Mutational analysis of a minibinder against a Deinococcus DUF4258 protein

The target was a DUF4258 domain-containing protein from Deinococcus, or possibly one domain of it.

Target sequence: MKKAPHPAHRYRHTAEKVRERYGLRLTRAAYRDLCARIRADLAQDRLLTYPANGTRLFLHVPWRGVTLRLIWCPHTHLIITAHHPHARWERKRARRHARQEDRAA

Starting binder sequence: MVKLSFQQIKRISIEAYAKGGKKARRAVMRLADLMAIVLRRRGRFTAEQALRILRRALRRARGRPDVRRAIRRMIRRVEELARAA

In silico complex, binder last:
Amino acid sequence: MKKAPHPAHRYRHTAEKVRERYGLRLTRAAYRDLCARIRADLAQDRLLTYPANGTRLFLHVPWRGVTLRLIWCPHTHLIITAHHPHARWERKRARRHARQEDRAA
Amino acid sequence: MVKLSFQQIKRISIEAYAKGGKKARRAVMRLADLMAIVLRRRGRFTAEQALRILRRALRRARGRPDVRRAIRRMIRRVEELARAA
Repeated sequence: MKKAPHPAHRYRHTAEKVRERYGLRLTRAAYRDLCARIRADLAQDRLLTYPANGTRLFLHVPWRGVTLRLIWCPHTHLIITAHHPHARWERKRARRHARQEDRAA
Repeated sequence: MVKLSFQQIKRISIEAYAKGGKKARRAVMRLADLMAIVLRRRGRFTAEQALRILRRALRRARGRPDVRRAIRRMIRRVEELARAA
């Protein structure tokens, strides 16, 4: 059985996807706060979840004016990654941010 | 006026998600998220509001039969809950 990646790896990967797909910066502190919030909301049955691959769960979390589409590991209580947003305005925002980063680079 | 609880939104959503393919699953998750947001922001969410959301989504899903079937399942479940209340 393959061991789960280290929490720092999960943060770095998730932060990369949130930047790429939502145009927002996810700090390590914000990542820990989100994971704690998700864990609490799940324990209180306040959060919709859906099966993903294996034991992982899809879930949606409002954060900084967008709805993050996340993959969650229920065993380690960590966000694994972020998927592209559903909402058209969120996708447009992410595309504008990516173009601005490209021009600045 | 029939109110829907978070648990009823969750149940409706999971049932439709389980029966759909990939595109239908994405649509179900998006619609459930919208309904849950309305409930959290307003403190209540009615079957009438749910049906308005779902019927609009059904119209927008023309040409996507798997998505339409998933939305119709959700509509039927909301209607059933409204009748039972």

All structures and changes in binding described here were computed with a structure prediction model, and none was measured experimentally.

The first variant carried R30E, in helix 2 of the binder, and its predicted effect was neutral. R30 had rested against the target's H86, whereas the glutamate, in a shifted pose, lay near the target's E90. Two acidic groups would ordinarily repel, so the contacts did not explain this tolerance. The starting design remained the baseline.

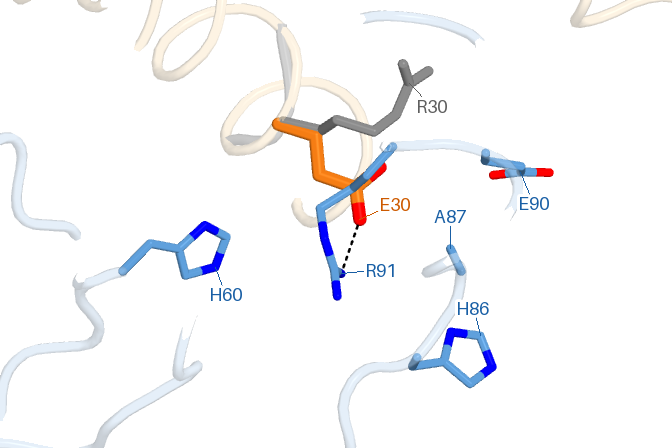
R30E, with the old binder laid onto the new pose, showing the old side chain in gray, the new one in orange and target residues H60, H86, A87, E90 and R91 in blue. Throughout, dashed lines are the polar contacts of just the one model drawn; the text follows the consensus of the predictions, so the two can differ.

K10A, in helix 1, was expected to hurt binding. The lysine had formed a salt bridge with the target's D45 and lain against its L48. Alanine offers neither the charge nor the reach, which probably explains why the model could no longer place the binder reliably. K10 was retained.

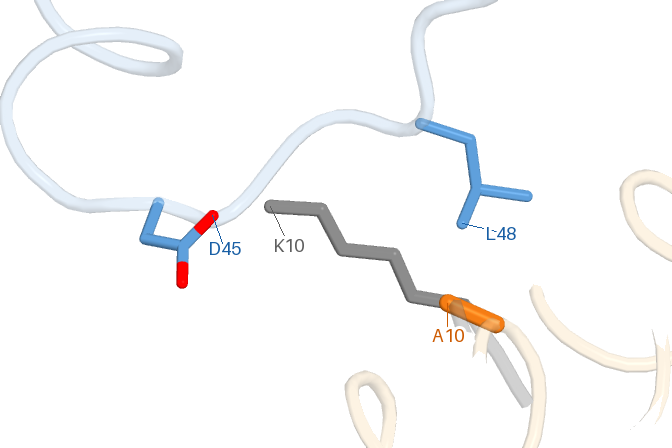
K10A laid onto the earlier pose, beside target residues D45 and L48.

The next variant combined D33A and A36L in helix 2 and was far superior by the score. A33 kept the aspartate's contact with the target's H60, while L36 packed against the target's L48, which alanine had only grazed. Elsewhere, the binder's S13 gained a hydrogen bond to target Y50, and its I14 and R40 met target L48 and P62, respectively. Removing a charge from the interface and filling a gap may both have contributed, but neither mutation was tested alone. Both entered the baseline.

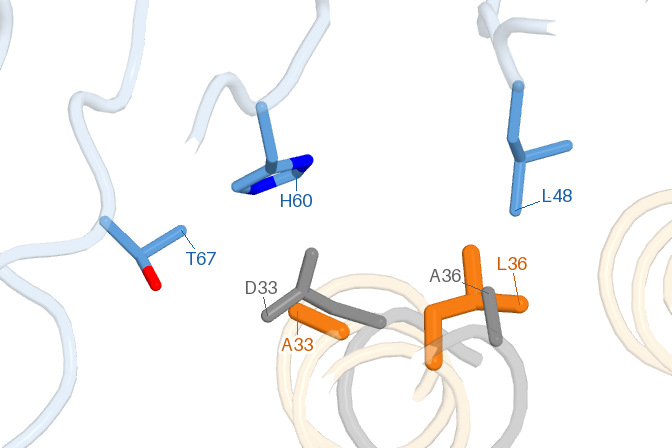
D33A and A36L with target residues L48, H60 and T67.

On this background, the predicted effect of R30S was negative, and arginine was kept. Serine still touched the target's H86, so no lost contact accounted for the result, although so short a side chain may have covered less of the histidine ring.

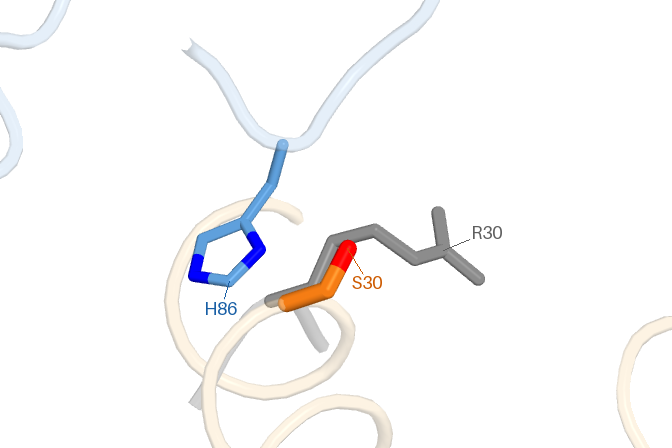
R30S next to target residue H86.

R26Q and M29V, made together in helix 2, were expected to hurt considerably. The binder's R26 had been close to the target's R69, a like charge, and M29 had reached the target's Y50, F58 and H60. The variant had no dependable pose. Shortening the methionine that spanned three rings seemed a likelier cause than removing a repulsion, but the effects were not separated.

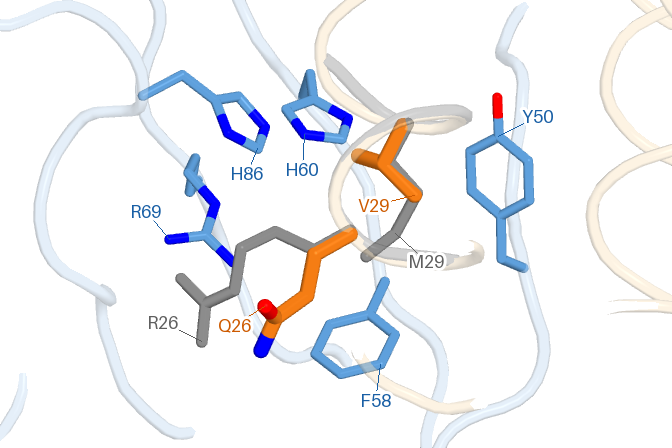
R26Q and M29V laid onto the earlier pose, with target residues Y50, F58, H60, R69 and H86.

Y17T, in helix 1, was far inferior by the score. The tyrosine had packed against the target's Y50 and P51 and formed a hydrogen bond with the P51 backbone. Threonine also bears a hydroxyl, but was presumably too short to reach that backbone or replace the ring, and the binder's placement became uncertain.

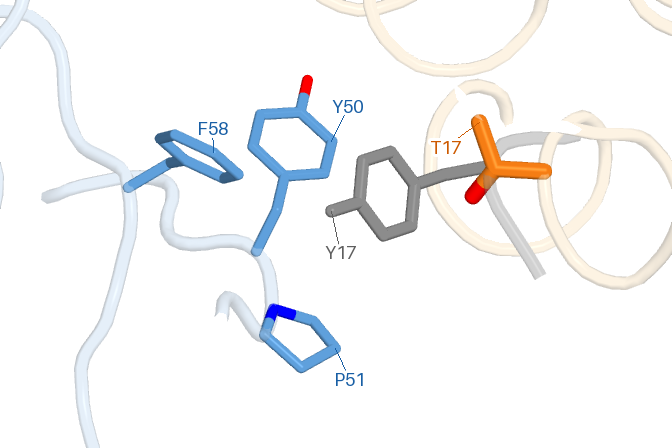
Y17T laid onto the earlier pose, near target residues Y50, P51 and F58.

For S13F, one turn earlier on that helix, the predicted effect was strongly negative. Serine had sat against the target's Y50 and hydrogen-bonded to it. Phenylalanine cannot make that bond and may have been too bulky for the space, and the model did not settle on a convincing complex.

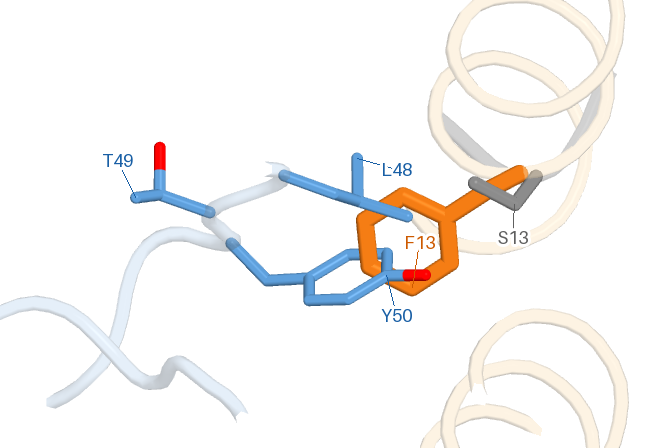
S13F laid onto the earlier pose, with target residues L48, T49 and Y50.

R30N, in helix 2, was expected to hurt substantially. Asparagine preserved the contact with the target's H86 and added a hydrogen bond to its R69. However, the pose moved, separating the binder's I14 from target L48 and its M29 from target H60. The new bond apparently did not repay the lost packing.

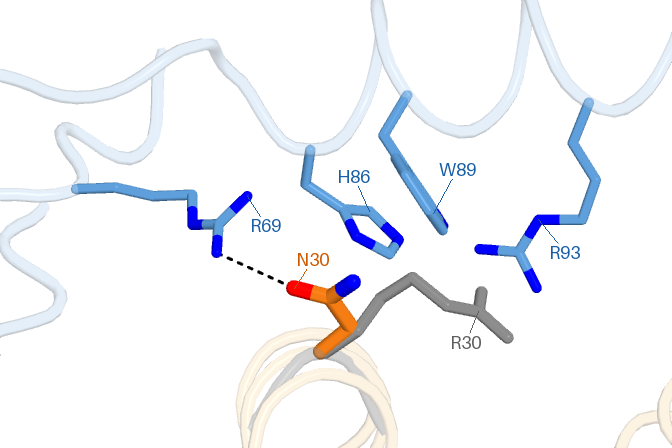
R30N with target residues R69, H86, W89 and R93, the old binder laid onto the new pose.

A variant with V28D and R30Q, both in helix 2, was markedly inferior by the score and left the baseline unchanged. V28 had only brushed the target's Y50, while R30 had lain on its H86. The variant could not be positioned with confidence. Aspartate might have disturbed the binder's own helix, or glutamine might have served H86 poorly, and the pair could not distinguish these explanations.

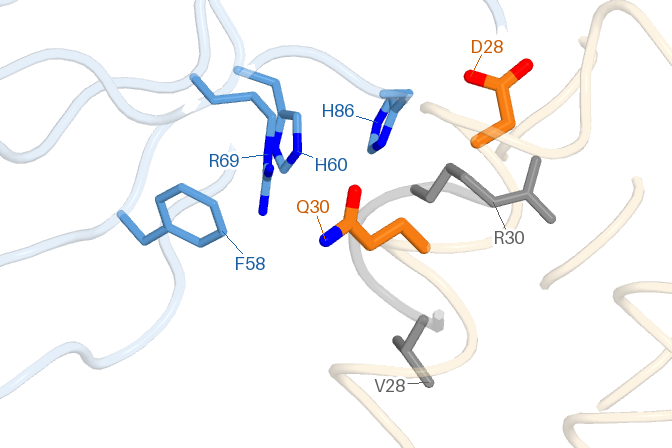
V28D and R30Q with target residues F58, H60, R69 and H86.

The predicted effect of I14N, in helix 1, was positive. Isoleucine had contacted the target's L48, whereas asparagine lay against its Y50 in a shifted pose, and the binder's K10 gained a hydrogen bond to the backbone of target L47. The benefit may have come from this reseating as much as from the asparagine's own contact. I14N was carried forward.

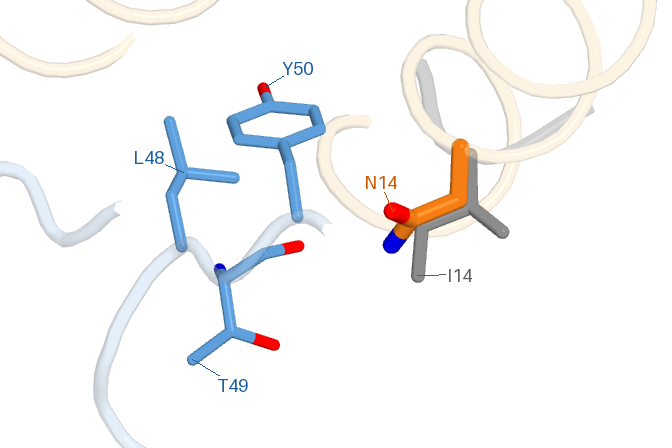
I14N beside target residues L48, T49 and Y50.

Q7N in helix 1, combined with R30E in helix 2, was expected to hurt and was not adopted. Q7 had hydrogen-bonded to both the side chain and the backbone of the target's D45. Asparagine, one methylene shorter, made no lasting contact, and E30 scarcely reached the target's H86. As the pose changed, the binder also lost the bond from K10 to target L47 and the contact of M29 with target H60. The earlier neutrality of R30E cast suspicion on Q7N, though that result came from a different baseline.

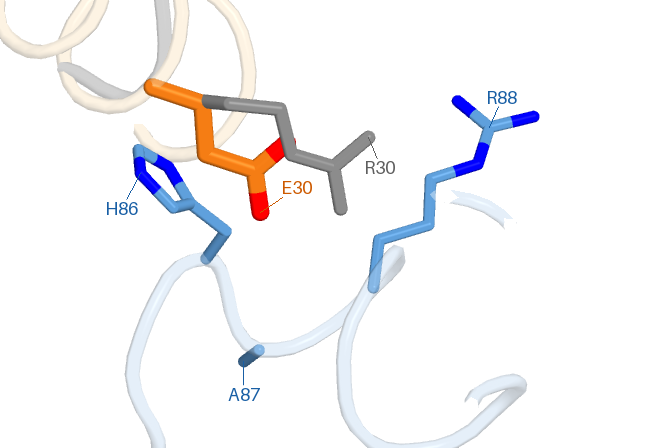
R30E with target residues H86, A87 and R88, the old binder laid onto the new pose.

M29T, in helix 2, was inferior to the baseline by the score. Threonine kept the methionine's contacts with the target's Y50 and H60 but lost that with F58. This suggested that a long, flexible side chain was valuable here for reaching the phenylalanine.

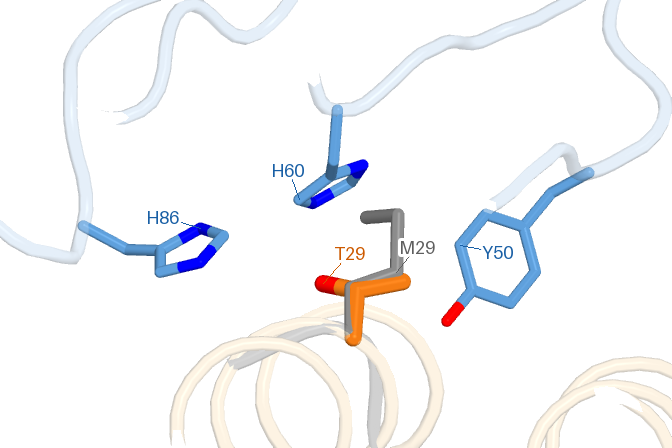
M29T with target residues Y50, H60 and H86, the old binder laid onto the new pose.

Pairing Y17M in helix 1 with R30Q in helix 2 had a strongly negative predicted effect. Y17 had engaged the target's Y50 and P51, and R30 its H86, but no trustworthy pose emerged for the variant. Methionine lacks both the ring and the hydroxyl of tyrosine, so the result was consistent with Y17T, although R30Q may have shared responsibility.

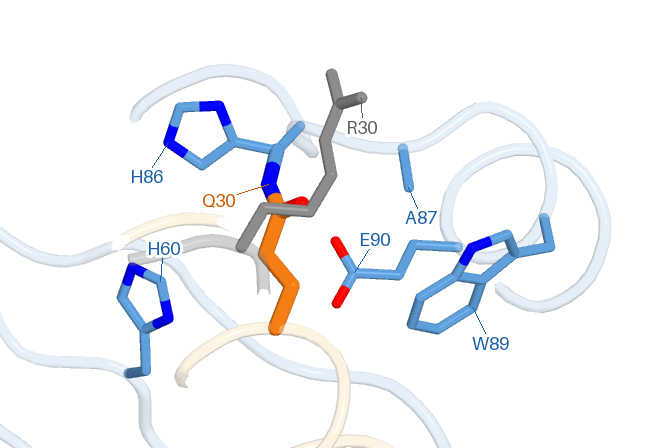
R30Q among target residues H60, H86, A87, W89 and E90.

L36E, in helix 2, was expected to help, and it became part of the baseline. Glutamate lay against the target's L48 as leucine had, presumably through its methylene groups, which would leave the carboxylate free to face solvent. Meanwhile the binder's N14 and M29 ceased to pack against target Y50 and H60, respectively. The contacts therefore offered no clear reason for the gain.

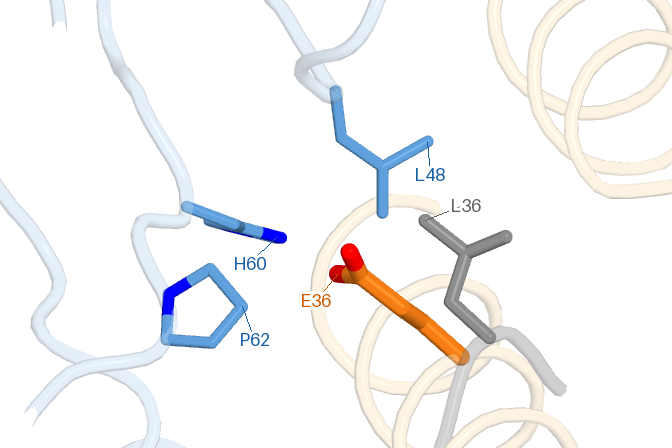
L36E with target residues L48, H60 and P62.

R41V, further along helix 2, was about equal to the baseline by the score and was not adopted. Arginine had hydrogen-bonded to the backbone of the target's G65 and leaned on its W89, but had also been near its positively charged R93. Valine made no persistent contact, so the lost attractions and the relieved repulsion may have cancelled.

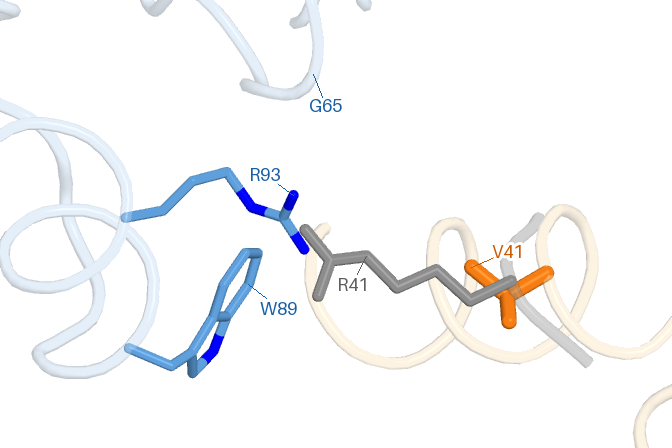
R41V near target residues G65, W89 and R93.

Together, N14L in helix 1 and M29W in helix 2 were expected to hurt severely. N14 had by now only skimmed the target's T49 and Y50, while M29 had fitted against its Y50 and F58. The model found no secure placement for the variant. Tryptophan may have crowded those rings, and leucine may have undone the benefit of I14N, but neither was isolated.

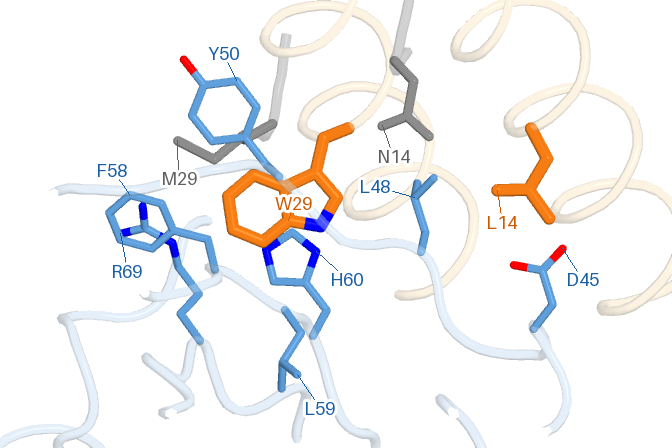
N14L and M29W with target residues D45, L48, Y50, F58, L59, H60 and R69.

S13W, in helix 1, had a negative predicted effect. Tryptophan gave up the serine's bond and packing with the target's Y50 and lay on its L48 instead. In the altered pose, the binder's F6, A32 and M35 gained contacts with target D45, Y50 and L48, respectively, but its Q7, K10 and Y17 all lost hydrogen bonds to the target backbone. As with S13F, a large ring appeared incompatible with the original seating.

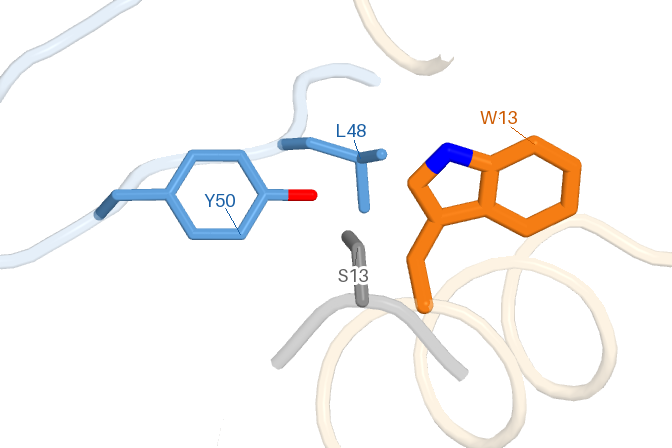
S13W beside target residues L48 and Y50.

F6W, near the start of helix 1, was far inferior by the score. Like phenylalanine, tryptophan packed against the target's R46, L47 and L48. It also formed a hydrogen bond to the backbone of target D45, while the binder's Q7 lost its own bond to that backbone. This modest exchange did not explain so large a decline.

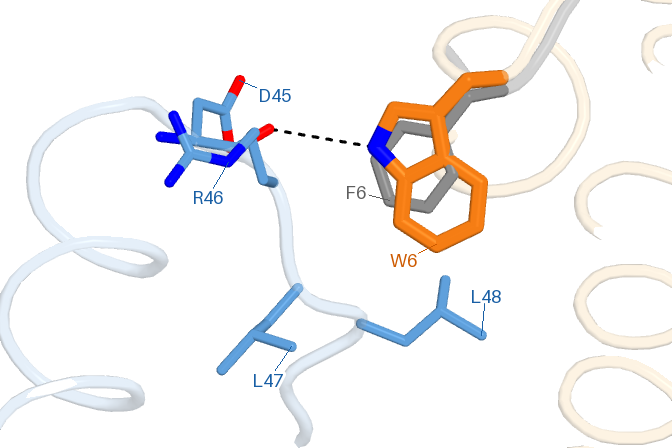
F6W with target residues D45, R46, L47 and L48, the old binder laid onto the new pose.

The best design overall was the baseline established by L36E. It differed from the start by I14N, D33A and A36E, was far superior to it by the score, and had a confidently predicted interface.

Final binder sequence: MVKLSFQQIKRISNEAYAKGGKKARRAVMRLAALMEIVLRRRGRFTAEQALRILRRALRRARGRPDVRRAIRRMIRRVEELARAA

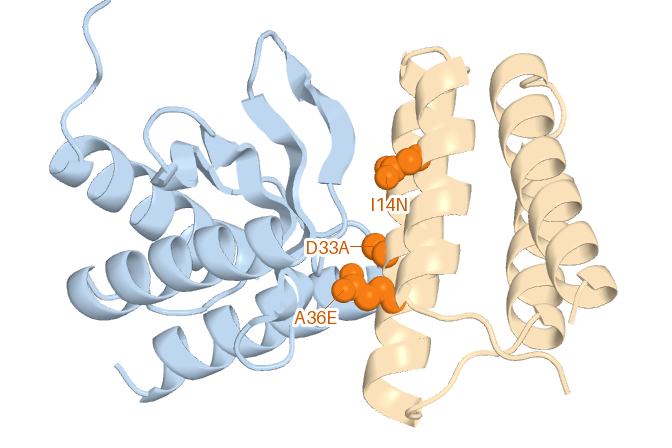
The final complex, with the target in pale blue, the binder in pale orange and the side chains that differ from the start as orange spheres.

Taken together, the predictions favored a binder whose first helix followed the target from D45 to P51. On that helix they preferred phenylalanine at position 6 against the target's R46 to L48, lysine at 10 opposite its D45, a small hydrogen-bonding serine at 13 against its Y50, and tyrosine at 17 reaching its P51 backbone. Asparagine was preferred to isoleucine at 14, and glutamine probably supplied useful length at 7.

On the second helix, they favored methionine at 29 against the target's Y50 and F58, and no replacement improved on arginine at 30 beside its H86. Alanine at 33, against target H60, was supported only as part of a pair. At 36, glutamate was preferred to leucine even against the target's nonpolar L48, while position 41 tolerated valine. The changes to avoid, according to the model, were larger aromatic side chains at 6 and 13, shorter side chains at 10, 17 and 29, and serine or asparagine at 30. An added hydrogen bond was no assurance of better predicted binding when existing contacts were lost with it.